# Designing a minibinder against a Fusarium FAD-binding protein

The target is an FAD-binding FR-type domain-containing protein from Fusarium. The site is a helical stretch near its C-terminus, where aromatic and other nonpolar side chains lie among polar and charged ones.

Target sequence: MTFDSVKSNTNGAHSPLDQLKHVSSTRLTPNLSVHTFSVQSNHHFDRSFRPGQHLTLQFPPDLDPVSGPQNLSEEDRRLSFTPYHVGYAHDGFIETISLMARNGRVTGLLGLPRPHSPLVANIVQAGGGFPSAILDSAHTLICIAGGTGIAPFIAMVTENNHRSGPEARERKPVLMCSIRGSDFAAVEYLLTHQLLNPRDWSMVRIFVTSGEEGDGMVDDKLSQWWHERLKSLSQNLDGDMGFCLRRMELRDVEPVINGTDDPVLFCGSKQLEWQVKMWMLKRGNVHCTER

Starting design, an 82-residue minibinder: NKELKKILKRLIKELKELIKKSPPDELDELKRLAKRFLRDFVDYVKSSDKDDDDDDDDDDDDVDIEEMAKEGIEEIDKDVLN

A model of the two together, with the target as the first chain:
Amino acid sequence: MTFDSVKSNTNGAHSPLDQLKHVSSTRLTPNLSVHTFSVQSNHHFDRSFRPGQHLTLQFPPDLDPVSGPQNLSEEDRRLSFTPYHVGYAHDGFIETISLMARNGRVTGLLGLPRPHSPLVANIVQAGGGFPSAILDSAHTLICIAGGTGIAPFIAMVTENNHRSGPEARERKPVLMCSIRGSDFAAVEYLLTHQLLNPRDWSMVRIFVTSGEEGDGMVDDKLSQWWHERLKSLSQNLDGDMGFCLRRMELRDVEPVINGTDDPVLFCGSKQLEWQVKMWMLKRGNVHCTER
Amino acid sequence: NKELKKILKRLIKELKELIKKSPPDELDELKRLAKRFLRDFVDYVKSSDKDDDDDDDDDDDDVDIEEMAKEGIEEIDKDVLN
């Protein structure tokens, strides 16, 4: 059996890179946006990428359609993201990729109108994620996320539902997510778009902090506003989901790990990563990926 | 990298408190794990910085991250029972 394909420029040299075309951007906060891309070519991407992994994208030099070429190096325009959602065409190929990103020198420009040609980025590589042996185990997965580090866990649960169906799911994972109040719109976005569905998890806990290192909301008026907001949000949720206006602590994690060897999966800030590693110092079985 | 120094200082403090609260029969293993943890943190910092040895504009006032970790390891090794 022979299969011939006339791809003269790709045989024996190197393959052209797969490409993503920007479709839409939505600003969630002044500093945080979601972006959706459509897959323009699919030479190697679909075979090597698994939801939960990150993608490294190379953006073109002409990012700002108004000001013209930016003074950004090629390396400055190479960025990595973990998609929170992957959309499939009816033939099973990946059709769309959605990612959540803080607005920066490149990412802040993605949503600008481009009347002549769309923004296209090359997929340089895929990487990270968690070992399949861990993900396919019979253990309860204990997912600890910080900020946009929630993305791989959303993507993995959505992919598991797509692949396995409802009856195949014996042990729902745990989600514990720490997020700054200024970024909380990300959680609301995921809830309202059915991307974070509490019934897909054995437990969801969201810890809302006042910022980088604070103990939570210290202003009485701001704390009351958050309390009322979270109470209203909680009344509309199914499943075991709760919110705390404070930093996540070891006492929150101990009930789900004590007496088990269940793997702890982490994605988030380096401060939280090393804190979780310290909490798991004696126990081990913690796996981290970059966001 | 002032953020990493701040993180390391906190981690050392918490490791020492963890050691103080631990049962005596677990101390040797816990100290070994804590020292490995701090060495892994230093290795992480070195690999992510790649070697821009020239830059910390206020290095003269700040203790090097590697030196901080070494001091933390020495404090953990001491017989600091109380």

All structures and binding effects described here are predicted by computation, not measured in a laboratory.

The binder meets the site, which runs from target K270 to K282, with two helices. Helix 1 lies along target Q271, W274, Q275 and M278, while helix 2 reaches from K282 across W274 to K270. Each step mutates the best design so far, called the template, and is compared with it.

## Helix 1 along the target's helix

What does L18R do in helix 1 of the binder? It is predicted to improve binding. Leucine only grazes target L281, whereas arginine hydrogen-bonds to the backbone of target M278, and binder L33 gains packing against target K282. A long side chain with a hydrogen-bond donor at its tip probably suits this spot because it can reach a backbone carbonyl. L18R joins the template.

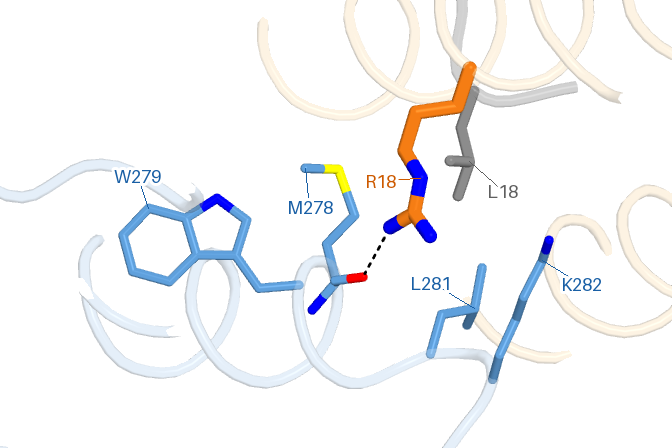
L18R near target M278, W279, L281 and K282, with the old side chain in gray, the new one in orange and the target's residues in blue. Dashes in these pictures mark polar contacts in a single prediction; the description keeps to bonds found in a majority of the models.

Does shortening binder E14, with E14D, matter? The mutation is predicted to be harmless but no real help. Like glutamate, aspartate hydrogen-bonds to target Q275 and rests against M278, so the position seems to tolerate a shorter reach. The template keeps E14.

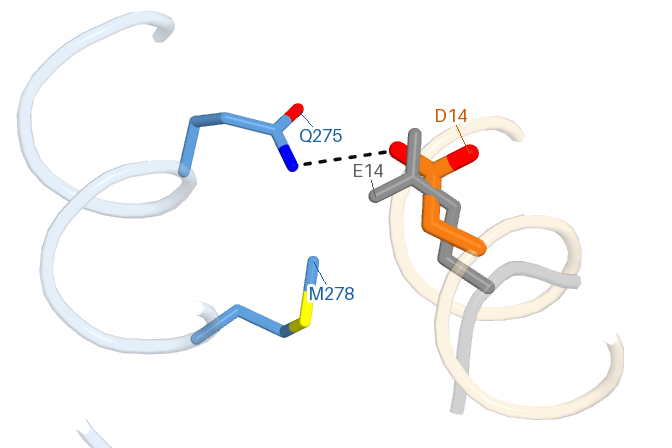
E14D beside target Q275 and M278.

How does I7K, earlier in the same helix, fare? It is expected to reduce affinity sharply. Lysine keeps the isoleucine's packing against target Q271 and adds a hydrogen bond to Q275, but binder L11 loses its contact with target W274. The new bond may be poor payment for disturbed nonpolar packing, and I7 stays.

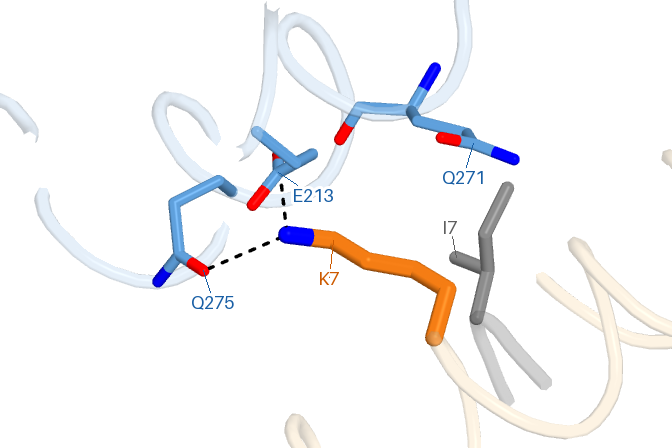
I7K with target E213, Q271 and Q275.

## Both helices around target W274 and M278

What follows from Y44W in helix 2 of the binder? Predicted binding is essentially unchanged. Tryptophan lies against target K270 and W274 just as tyrosine does, which suggests that either ring can cover this patch. The template retains Y44.

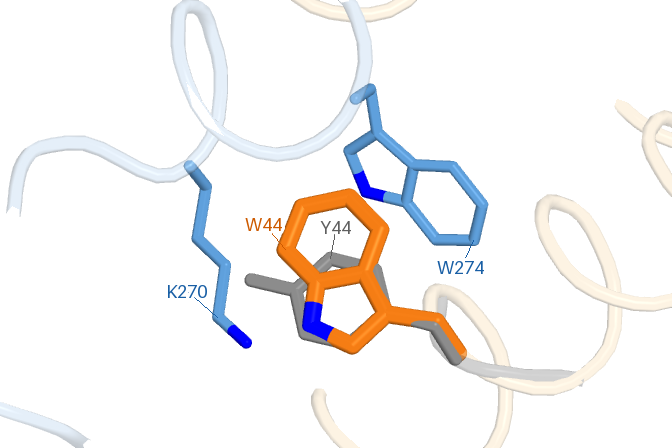
Y44W next to target K270 and W274.

What happens when the binder's new arginine gives way to isoleucine, in R18I? This is computed to be strongly unfavorable. Isoleucine packs against target M278 but cannot hydrogen-bond to its backbone, and binder L33 loses touch with target K282. Both gains of the first step disappear, supporting the idea that nonpolar contact alone is not enough here. R18 remains.

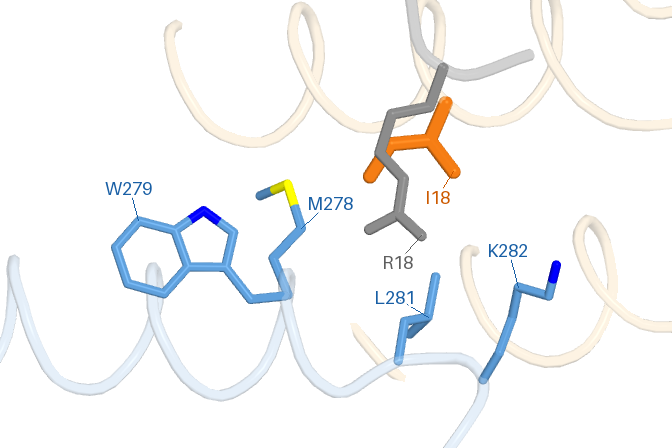
R18I near target M278, W279, L281 and K282.

What is the effect of a nonpolar side chain at binder position 14, with E14L? It is predicted to impair binding severely. Leucine preserves the contact with target M278 but has no polar group to bond with Q275. Losing that bond is the likely cost, and the mutation is dropped.

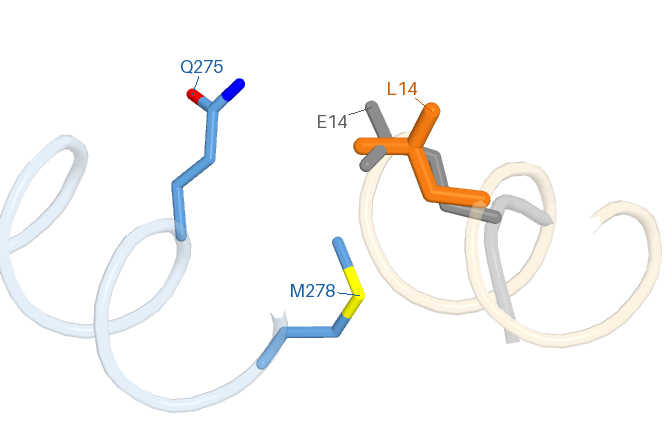
E14L beside target Q275 and M278.

How does the interface respond to F37D in helix 2 of the binder? The mutation is predicted to be very harmful, and no reliable bound structure emerges. Phenylalanine sits among target W274, K277, M278 and L281, in the middle of the site. Aspartate would remove that broad nonpolar surface and put a charge where shedding water is probably costly. F37 stays.

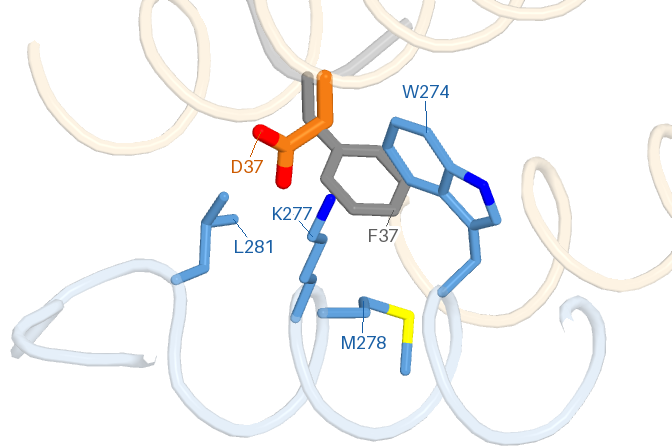
F37D laid onto the template's pose, with target W274, K277, M278 and L281.

What comes of enlarging binder L15, with L15F? It is expected to reduce affinity. The ring keeps leucine's contact with target M278 and also reaches L281, but binder L30 loses target K282 and binder D40 loses target W274. The extra bulk may shift how helix 2 sits, so a local gain comes with losses elsewhere. The template keeps L15.

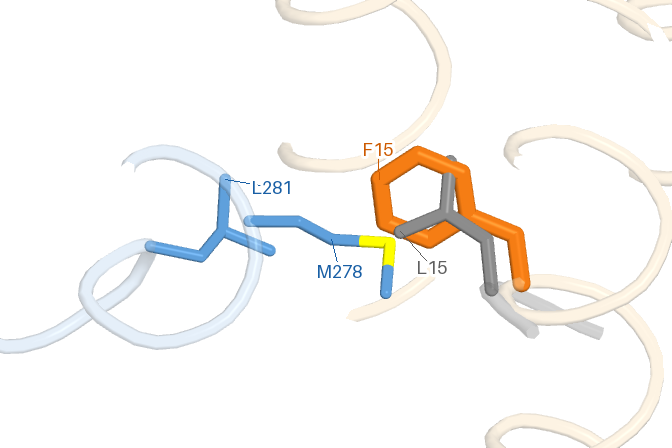
L15F by target M278 and L281.

And what of shrinking the same residue, with L15A? This too is computed to be unfavorable. Alanine still touches target M278, so the contacts offer no clear explanation, though a methyl group presumably fills the space less well. Leucine is retained over both the larger and the smaller side chain.

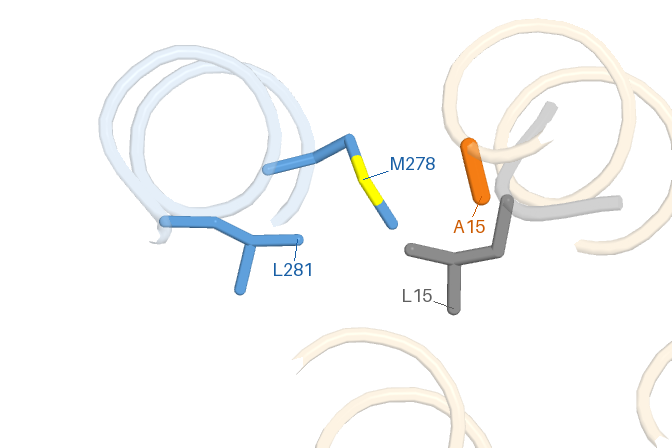
L15A by target M278 and L281.

Where does a polar ring at binder position 14, from E14H, leave the design? It is predicted to impair binding greatly. Histidine packs against target M278 but, like leucine, lacks the glutamate's hydrogen bond to Q275. Polarity alone seems insufficient, perhaps because the rigid ring cannot aim its nitrogens suitably. E14 is kept.

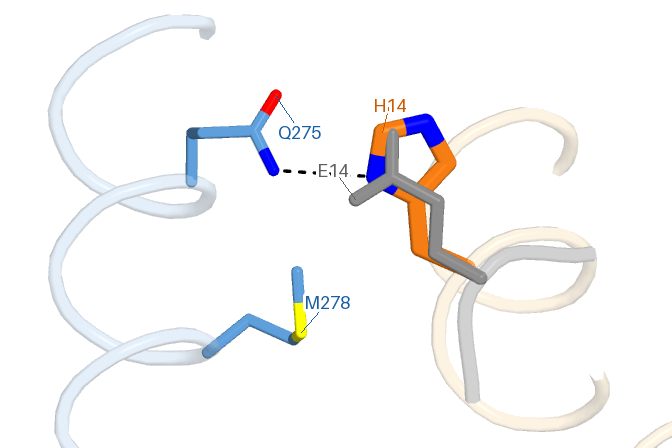
E14H beside target Q275 and M278.

What does adding a hydroxyl to the binder's central ring, with F37Y, do? The change is computed to be highly unfavorable, and the binder can no longer be placed with confidence. The space that phenylalanine fills among target W274, K277, M278 and L281 may offer a hydroxyl neither room nor a partner. Again F37 stays.

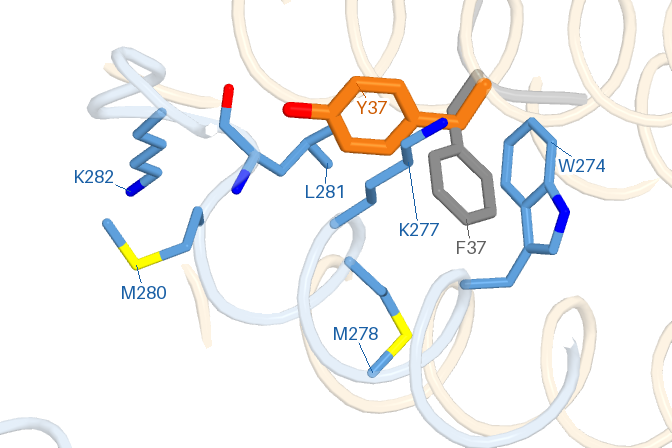
F37Y overlaid on the template's pose, among target W274, K277, M278, M280, L281 and K282.

How does an amide at binder position 14, from E14Q, compare with the acid? It is expected to enhance affinity. Glutamine keeps both the hydrogen bond to target Q275 and the packing against M278, while binder L30 loses contact with target K282. These contacts do not explain the gain, but a neutral amide may be easier to bury beside methionine than a charge. Every variant here that keeps the Q275 bond holds level or improves, and those without it fall far behind. E14Q enters the template.

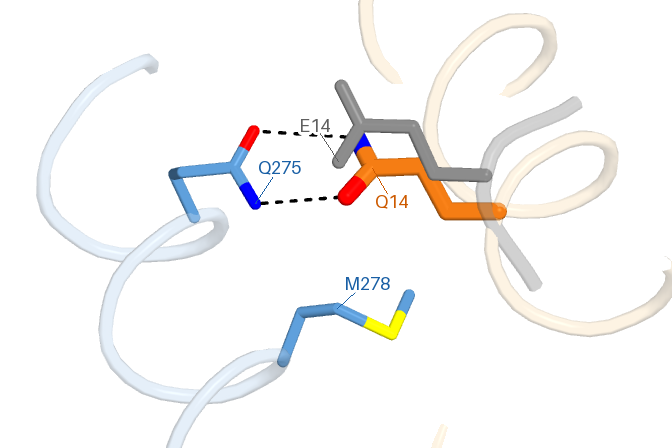
E14Q beside target Q275 and M278.

## The aromatic end of helix 2

What is the result of F41E in the binder? It is predicted to be severely harmful, leaving no trustworthy model of the complex. Phenylalanine packs against target W274, and glutamate is probably a poor substitute against the tryptophan's broad, largely nonpolar ring system. The template keeps F41.

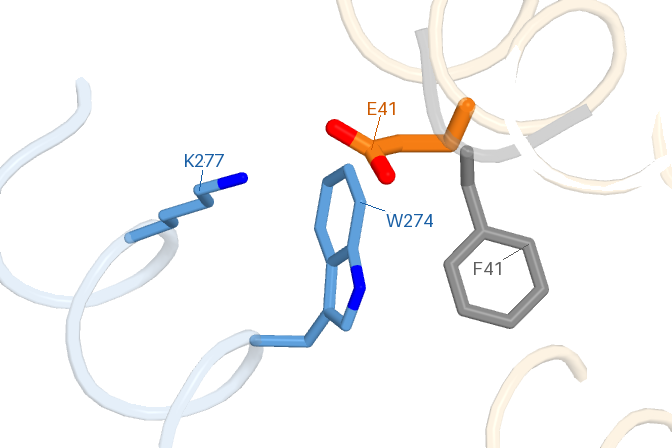
F41E laid onto the template's pose, near target W274 and K277.

What do the binder mutations F41Y and Y44W do together? The pair is predicted to be helpful. As with the rings they replace, Y41 packs against target W274, and W44 against K270 and W274, so the contacts reveal no cause. Y44W alone made little difference on an earlier template, but F41Y is never tested alone, and the gain may depend on the combination. Both are carried forward.

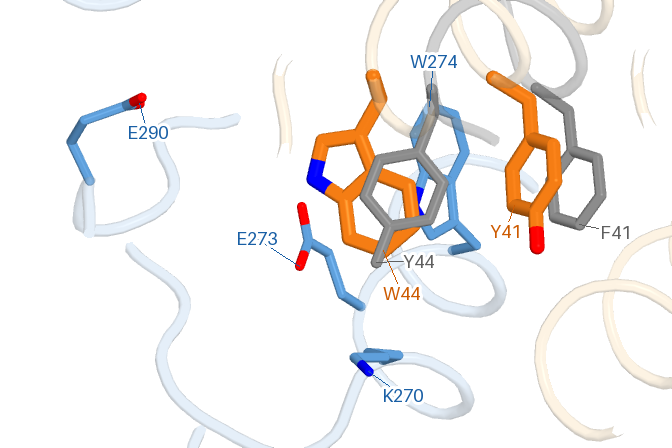
F41Y and Y44W with target K270, E273, W274 and E290.

## The N-terminal part of helix 1

How does the binder fare with I7Y and L15R combined? They are expected to reduce affinity drastically, and no dependable binding pose is found. In the template, I7 packs against target K270 and Q271, and L15 against M278. Tyrosine might crowd the first spot, and arginine might bring charge into the nonpolar second one, but their effects cannot be separated. Neither is adopted.

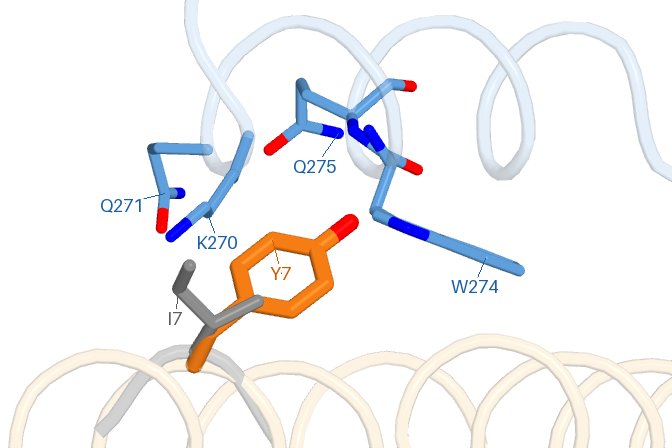
I7Y from the double mutant, overlaid on the template's pose with target K270, Q271, W274 and Q275.

Does K9R in helix 1 of the binder make a difference? It is computed to be about neutral. Neither lysine nor arginine makes a lasting contact with the target, and the positive charge is conserved, so little change is understandable. K9 remains.

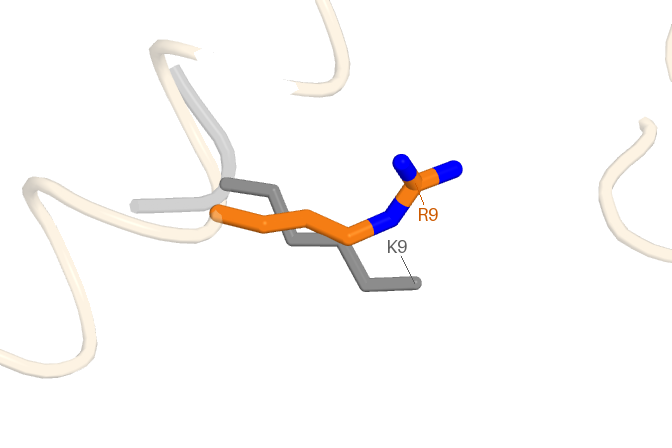
K9R, with no target residue close enough to be drawn.

## The whole interface

The best design overall carries E14Q, L18R, F41Y and Y44W. It is predicted to bind far better than the starting design, and its interface is modelled with confidence.

Final design: NKELKKILKRLIKQLKERIKKSPPDELDELKRLAKRFLRDYVDWVKSSDKDDDDDDDDDDDDVDIEEMAKEGIEEIDKDVLN

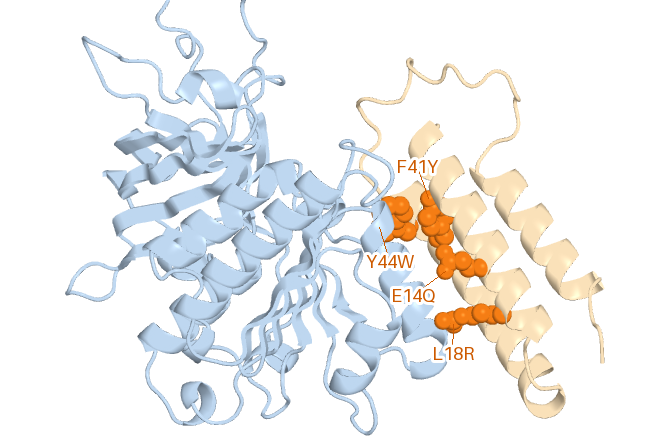
The whole final complex, with the target in pale blue, the binder in pale orange and the side chains that differ from the start as orange spheres.

The predictions favor a nonpolar core over target W274, M278 and L281. At its center is binder F37, which tolerates neither aspartate nor tyrosine. Aromatic rings at binder positions 41 and 44 cover target W274, with tyrosine and tryptophan the best pair tried. In helix 1, medium-sized aliphatic side chains are favored: I7 against target K270 and Q271, and L15 against M278.

Around this core, the predictions favor well-placed hydrogen bonds, from binder Q14 to target Q275 and from binder R18 to the backbone of target M278. The final model also has binder L11 on target W274 and M278, L33 on L281 and K282, R10 bonded to Q271, and E26 in a salt bridge with K282, though these binder positions are never varied.

The changes to avoid, by these predictions, are acids at binder positions 37 and 41, lysine at 7, a much larger or smaller side chain at 15, and anything at 14 or 18 that gives up the hydrogen bond.